The target is thioredoxin from Moheibacter.

Target sequence: MFVEIAEDNLQEVLNQNPKVLVQFGATWCGNCRLLKPKVKRLAEAYPEIQFIYVDAEKFPESRKLAEVNNLPTFAIFKDGKFVNQVVTSKEEHLKEITNEIAGL

Starting nanobody, numbered sequentially like the target: EVKLVESGGGLVQPGGSLRLSCAASGSNVKLLAMGWYRQTPGKQRDLVADIGESGLTNYGDSVKGRFTISRDNTKNTVYLQMNSLKPEDTAVYYCYGIDYDDNLYWGQGTQVTVSS

Predicted structure:
Amino acid sequence: MFVEIAEDNLQEVLNQNPKVLVQFGATWCGNCRLLKPKVKRLAEAYPEIQFIYVDAEKFPESRKLAEVNNLPTFAIFKDGKFVNQVVTSKEEHLKEITNEIAGL
Amino acid sequence: EVKLVESGGGLVQPGGSLRLSCAASGSNVKLLAMGWYRQTPGKQRDLVADIGESGLTNYGDSVKGRFTISRDNTKNTVYLQMNSLKPEDTAVYYCYGIDYDDNLYWGQGTQVTVSS
């Protein structure tokens, strides 16, 4: 399932879902906009993973749950704990980190 | 009204470096994001890099690792450090900015030419 958070509450989402993949982005970030539909399609293929979009400009407390400096950043979490992240504009790299959390 | 003024363009040899600057002028200017696009004749403008007020950055694939964008919010100025320049980087570089009302502002462009 793909959800864009409307409140700065990512930690609560991580606590409620065993596997989470987060896309950190911003409204001004073109690469973030281009990858967002691809993340939505992955959410359909991986129903066991909760996919979350976080605007890292709007939600600073949620941003702190990963190391977010360059966009887009994709971070994966298992049982509320950070596992790994990647900064990429390429769907191939997004698929790789998705496979990583799917295999945990 | 916000006006953007670029500087630092010019002619440089392959492998060389340039630093572009873009200052936003106007009283009480506050920009959500600033950055750079570039354009070669007959092509669309391509993203080079942009940076948000909080320091978040986004880079075009062809410049990642070679270019560094930075921002001084107190001067409303964005900088682009361009290293390891290639002939393919030859273009007009346009500064742009986005304010909190989603208005876009463009500079007039500065030519960068990478040639021996």

Every structure and effect on binding described here is a computational prediction, not a measurement.

## Variant 1: T57->I

The binder's T57, in CDR2, pairs backbone to backbone with target N69 and L71 and hydrogen-bonds to N70. Set against the starting nanobody, T57->I is predicted to bind better and becomes the working design. Isoleucine keeps the pairing but loses the N70 bond. A nonpolar, beta-branched side chain may support this strand-like arrangement better.

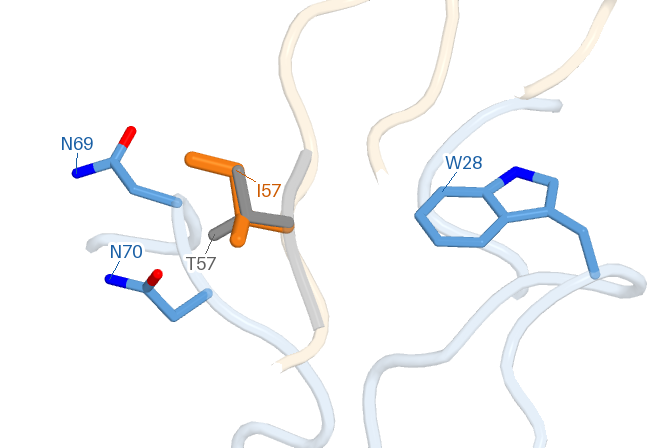
T57->I near target W28, N69 and N70, with the old side chain gray, the new one orange and target residues blue. The close-ups each come from a single predicted structure, whose polar contacts are dashed; the text goes by what most predictions agree on, which may be fewer bonds.

## Variant 2: D50->Y

D50, in CDR2, lies against target W28. For D50->Y, the computed verdict is strongly unfavorable. No reliable bound arrangement emerges, perhaps because a tyrosine ring leaves too little room for the tryptophan.

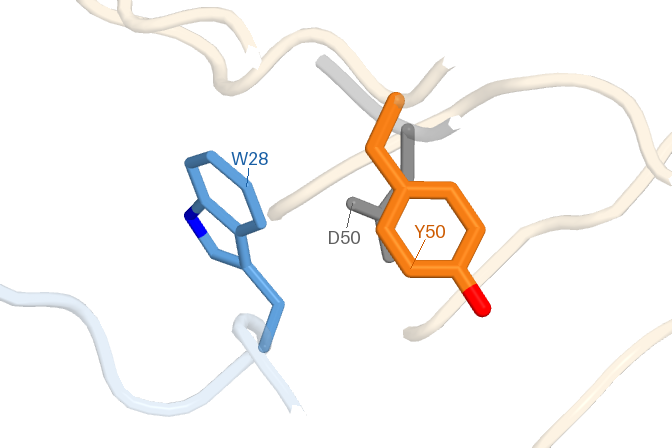
D50->Y beside target W28.

## Variant 3: S54->Y

S54, in CDR2, hydrogen-bonds to target E57 and R63. Predicted affinity after S54->Y stands below that of the working design. Tyrosine rests against E57 but makes neither bond, suggesting that these charged residues prefer a hydroxyl held close to the backbone.

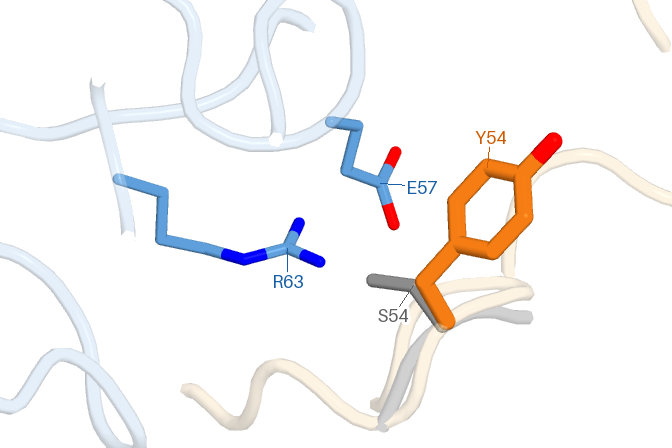
S54->Y with target E57 and R63.

## Variant 4: A33->L/D50->E

A33, in CDR1, and D50 both touch target W28. With A33->L/D50->E applied, binding is expected to drop sharply. Both new residues still reach W28, and binder S54 gains a backbone hydrogen bond to R63. However, binder L56, N58 and I98 lose contact with N69, C29 and W28, respectively. The added bulk may displace the target, though neither mutation can be blamed individually.

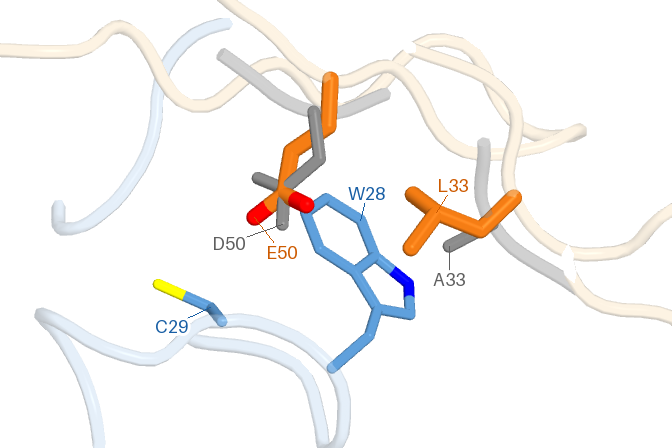
A33->L/D50->E near target W28 and C29.

## Variant 5: L56->I

L56, in CDR2, nestles among target W28, A56, E57, R63, V68, N69 and L71. Introduced into the working design, L56->I produces a predicted loss in binding. Isoleucine picks up N70 but gives up E57, V68 and N69. Branching closer to the backbone probably fits this pocket less well.

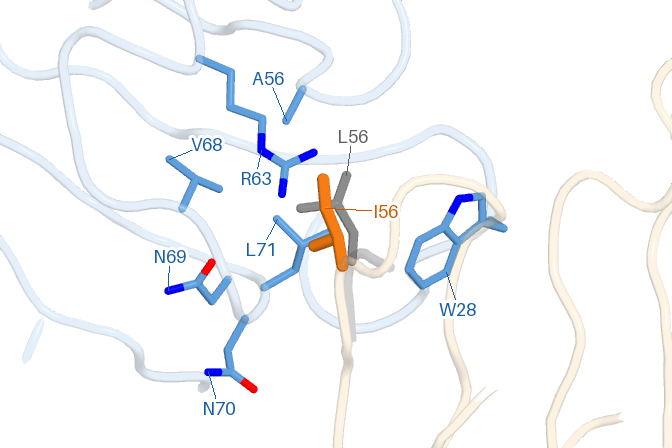
L56->I among target W28, A56, R63, V68, N69, N70 and L71.

## Variant 6: L32->F

L32, in CDR1, leans on target W28. Compared with the working design, the L32->F variant is modelled as the weaker binder. Phenylalanine still touches W28, so the contacts do not explain the decline. Its rigid ring may fit less comfortably than leucine.

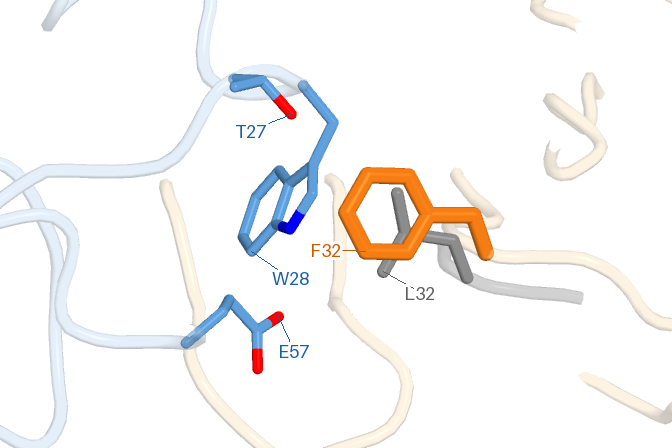
L32->F near target T27, W28 and E57.

## Variant 7: I51->Y

I51, in CDR2, only grazes target W28. The prediction for I51->Y is very unfavorable. Tyrosine finds no lasting target contact, and binder N58 comes away from C29. This position usually faces a nanobody's core, so a large ring may distort the loop.

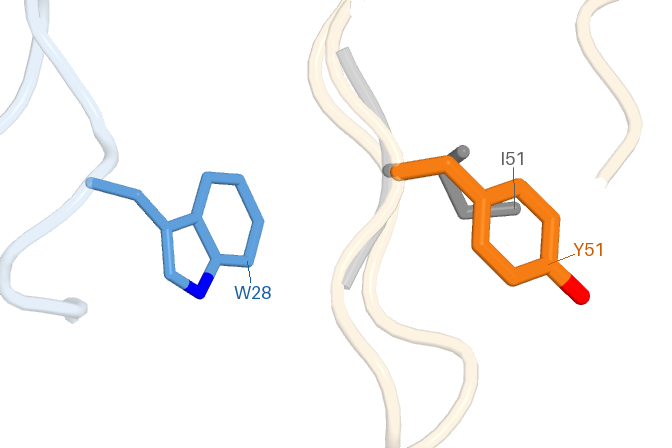
I51->Y near target W28.

## Variant 8: L32->D

Binder L32 offers target W28 a hydrophobic surface. After L32->D, computed affinity falls below that of the working design. Aspartate gives up that contact and sits near the negatively charged target E57, while binder S54 settles against E57 and loses its bond to R63. Lost packing and charge repulsion probably both contribute.

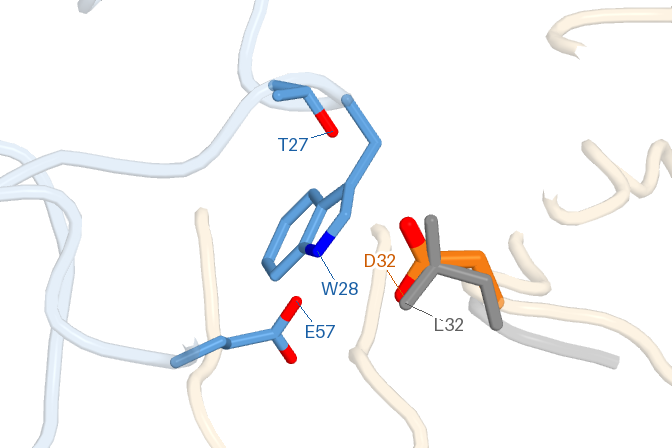
L32->D with target T27, W28 and E57.

## Variant 9: Y59->Q

Y59, in CDR2, hydrogen-bonds through its backbone to target N31. If Y59->Q is applied, binding is predicted to go up, so this variant becomes the working design. Glutamine only brushes N31, and the contacts offer no explanation for the gain.

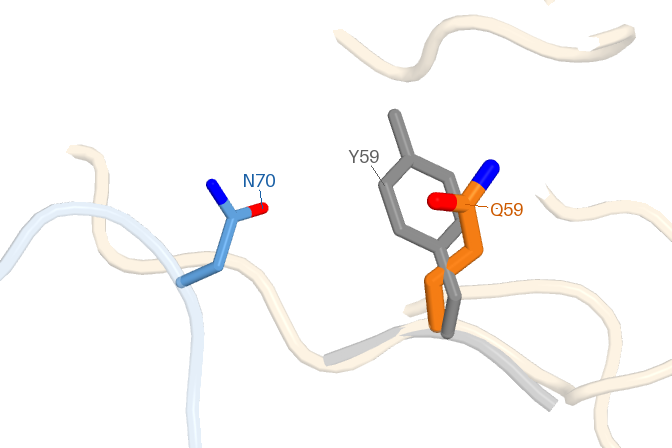
Y59->Q near target N70.

## Variant 10: L56->V

Binder L56 spans the pocket between target W28 and the V68–L71 loop. L56->V brings a computed loss in binding. Valine retains only W28, E57 and L71. Binder E53 gains a backbone hydrogen bond to E57 and S54 packs against that residue, but framework D61 loses its bond to target S89. Valine is probably too short to fill the pocket.

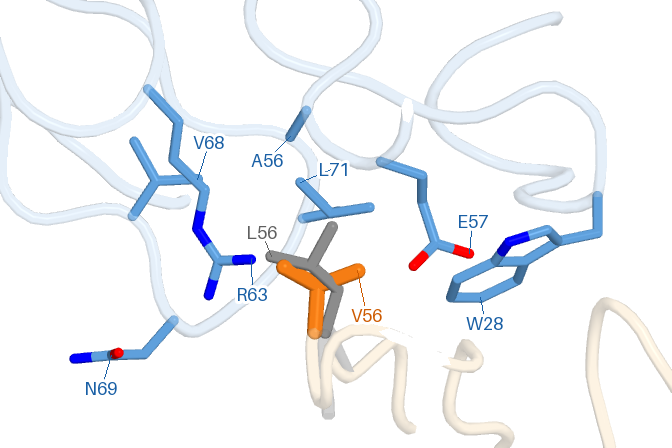
L56->V among target W28, A56, E57, R63, V68, N69 and L71.

## Variant 11: L32->W

Binder L32 contacts target W28. Against the working design, the L32->W variant is predicted to bind far more weakly. Tryptophan touches T27 as well as W28, yet the extra reach does not help. Together with phenylalanine and aspartate, it suggests that this spot suits a medium-sized aliphatic side chain.

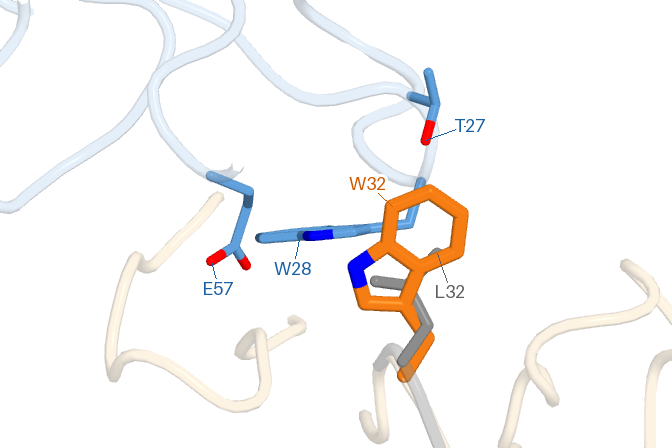
L32->W beside target T27, W28 and E57.

## Variant 12: L56->Q

The partners of binder L56 include the nonpolar target residues W28, A56, V68 and L71. For L56->Q, the modelled verdict is strongly unfavorable. The complex cannot be placed with confidence, so the new contacts are unknown. Burying a polar amide among those residues would probably be costly.

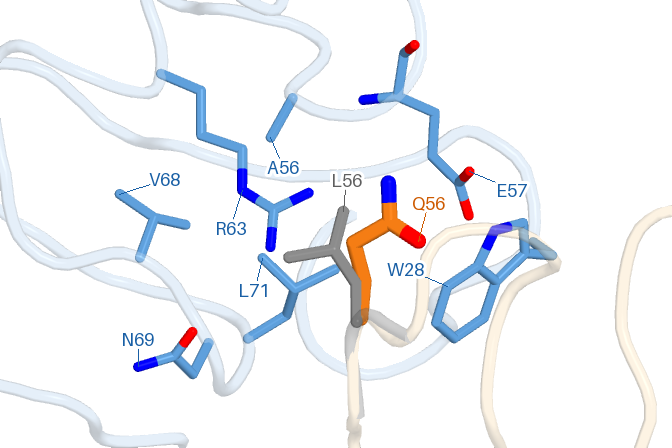
L56->Q laid onto the earlier design's pose, with target W28, A56, E57, R63, V68, N69 and L71.

## Variant 13: I57->T

Binder I57 pairs its backbone with target N69 and L71. After I57->T, which restores the starting residue, predicted affinity stands far below that of the working design. The pairing persists and the N70 bond returns. As in variant 1, isoleucine appears to be worth more than that bond, although the contacts do not show why.

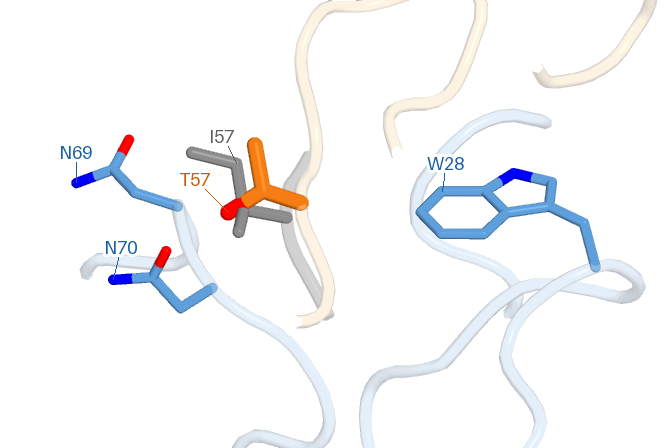
I57->T near target W28, N69 and N70.

## Variant 14: L56->I

Binder L56 occupies its pocket beside target W28, now in a design carrying Q59. With L56->I applied here, binding is expected to go down. Isoleucine touches A56, R63, N70 and L71 but misses W28, E57, V68 and N69. Binder N58 also stops packing against N31, and D61 loses its bond to S89. In both backgrounds, side-chain shape seems to matter even when size is unchanged.

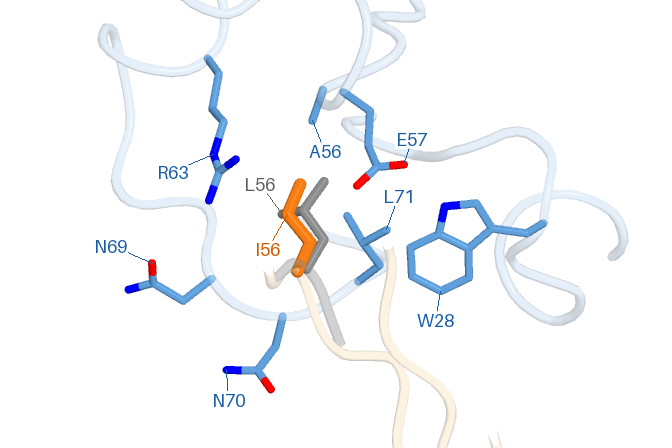
L56->I among target W28, A56, E57, R63, N69, N70 and L71.

## Variant 15: N58->E/I98->M

N58, in CDR2, touches target C29 and N31 and hydrogen-bonds to N31, while I98, in CDR3, rests on W28. N58->E/I98->M produces a predicted gain in binding, and both mutations enter the working design. Glutamate keeps the old contacts and adds hydrogen bonds to the backbone of G30 and N31, and methionine stays on W28. These target residues begin a helix, whose exposed backbone NH groups suit a carboxylate. That may explain the gain, but neither mutation is tested alone.

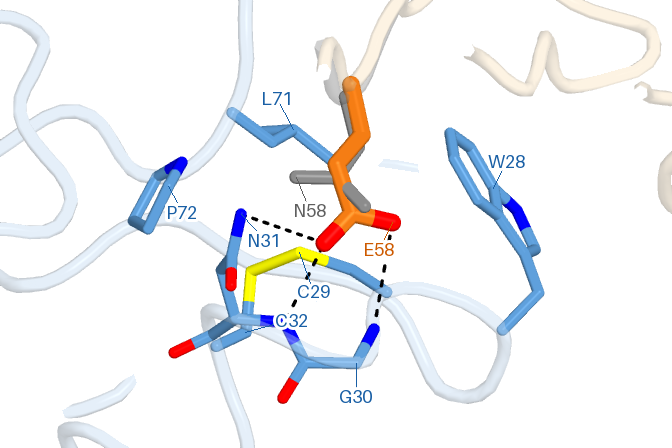
N58->E with target W28, C29, G30, N31, C32, L71 and P72.

## Variant 16: I51->V/L56->Y

Binder I51 lightly touches target W28, and L56 fills the neighboring pocket. Beside the working design, the I51->V/L56->Y variant is computed to be a much poorer binder. Valine remains a marginal contact. Tyrosine keeps leucine's partners except E57 and hydrogen-bonds to R63, while binder S54 loses its own R63 bond. The ring may crowd the pocket, but valine could also contribute.

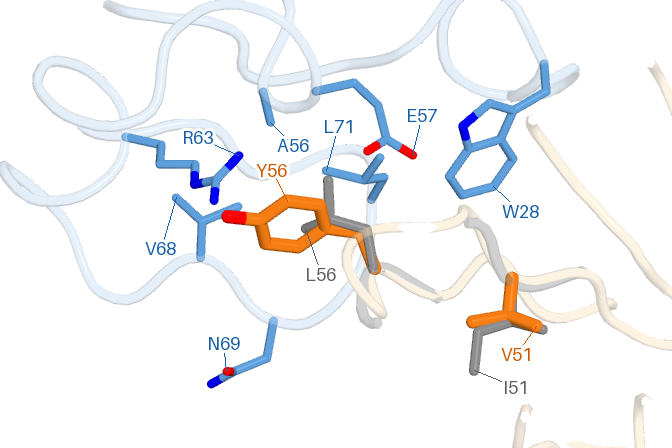
I51->V/L56->Y near target W28, A56, E57, R63, V68, N69 and L71.

## Variant 17: D102->S

D102, in CDR3, has no persistent contact with the target. The predicted verdict on D102->S is about neutral, and the working design stays as it is. Serine finds no steady partner either, which probably explains why removing the charge matters little.

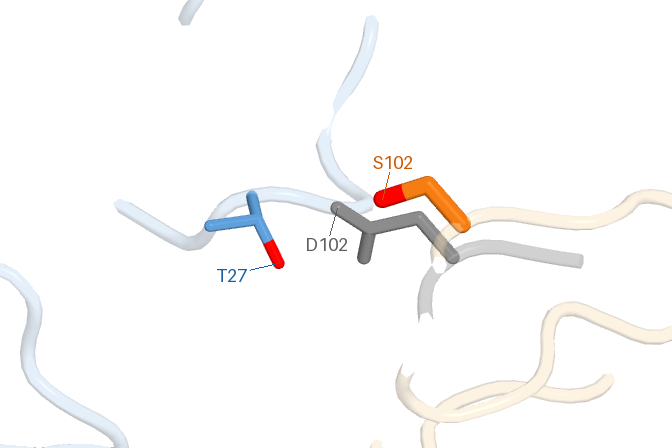
D102->S, with target T27 shown.

## The resulting design

The best design is variant 15, carrying T57->I/N58->E/Y59->Q/I98->M. It is predicted to bind far better than the starting nanobody, through a confidently modelled interface.

Final sequence: EVKLVESGGGLVQPGGSLRLSCAASGSNVKLLAMGWYRQTPGKQRDLVADIGESGLIEQGDSVKGRFTISRDNTKNTVYLQMNSLKPEDTAVYYCYGMDYDDNLYWGQGTQVTVSS

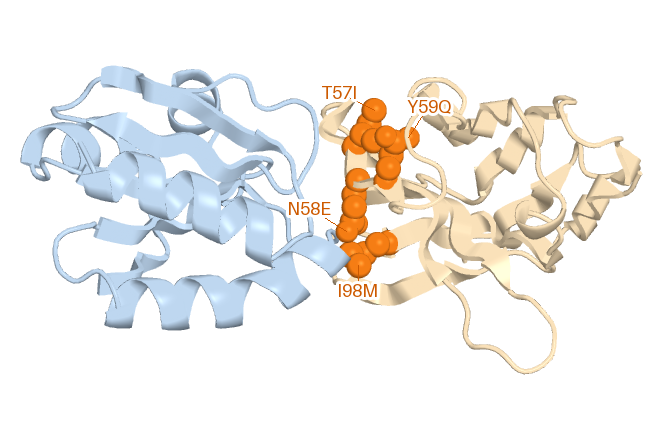
The final complex, with the target pale blue, the binder pale orange and the side chains that differ from the start as orange spheres.

## What this target wants

The predictions favor a binder that surrounds target W28, here using L32, A33, D50, L56 and M98, and lays CDR2 along the target's N69–L71 loop. Binder position 56 has the broadest reach and prefers leucine to the beta-branched and polar replacements tried alone. Position 32 also favors leucine, over both aromatic rings and a negative charge near target E57.

Elsewhere in CDR2, the models favor a small hydroxyl side chain at 54 for target E57 and R63, and isoleucine at 57, where the backbones pair. Glutamate at 58 suits the helix start at target G30 and N31, though its support is shared with methionine at 98. Glutamine is preferred to tyrosine at 59 for reasons that remain unclear.

The predictions argue against tyrosine at binder positions 50, 51 or 54, and against enlarging 33 and 50 together. Around target W28, they favor a close fit over added bulk, even when a larger side chain offers a new contact.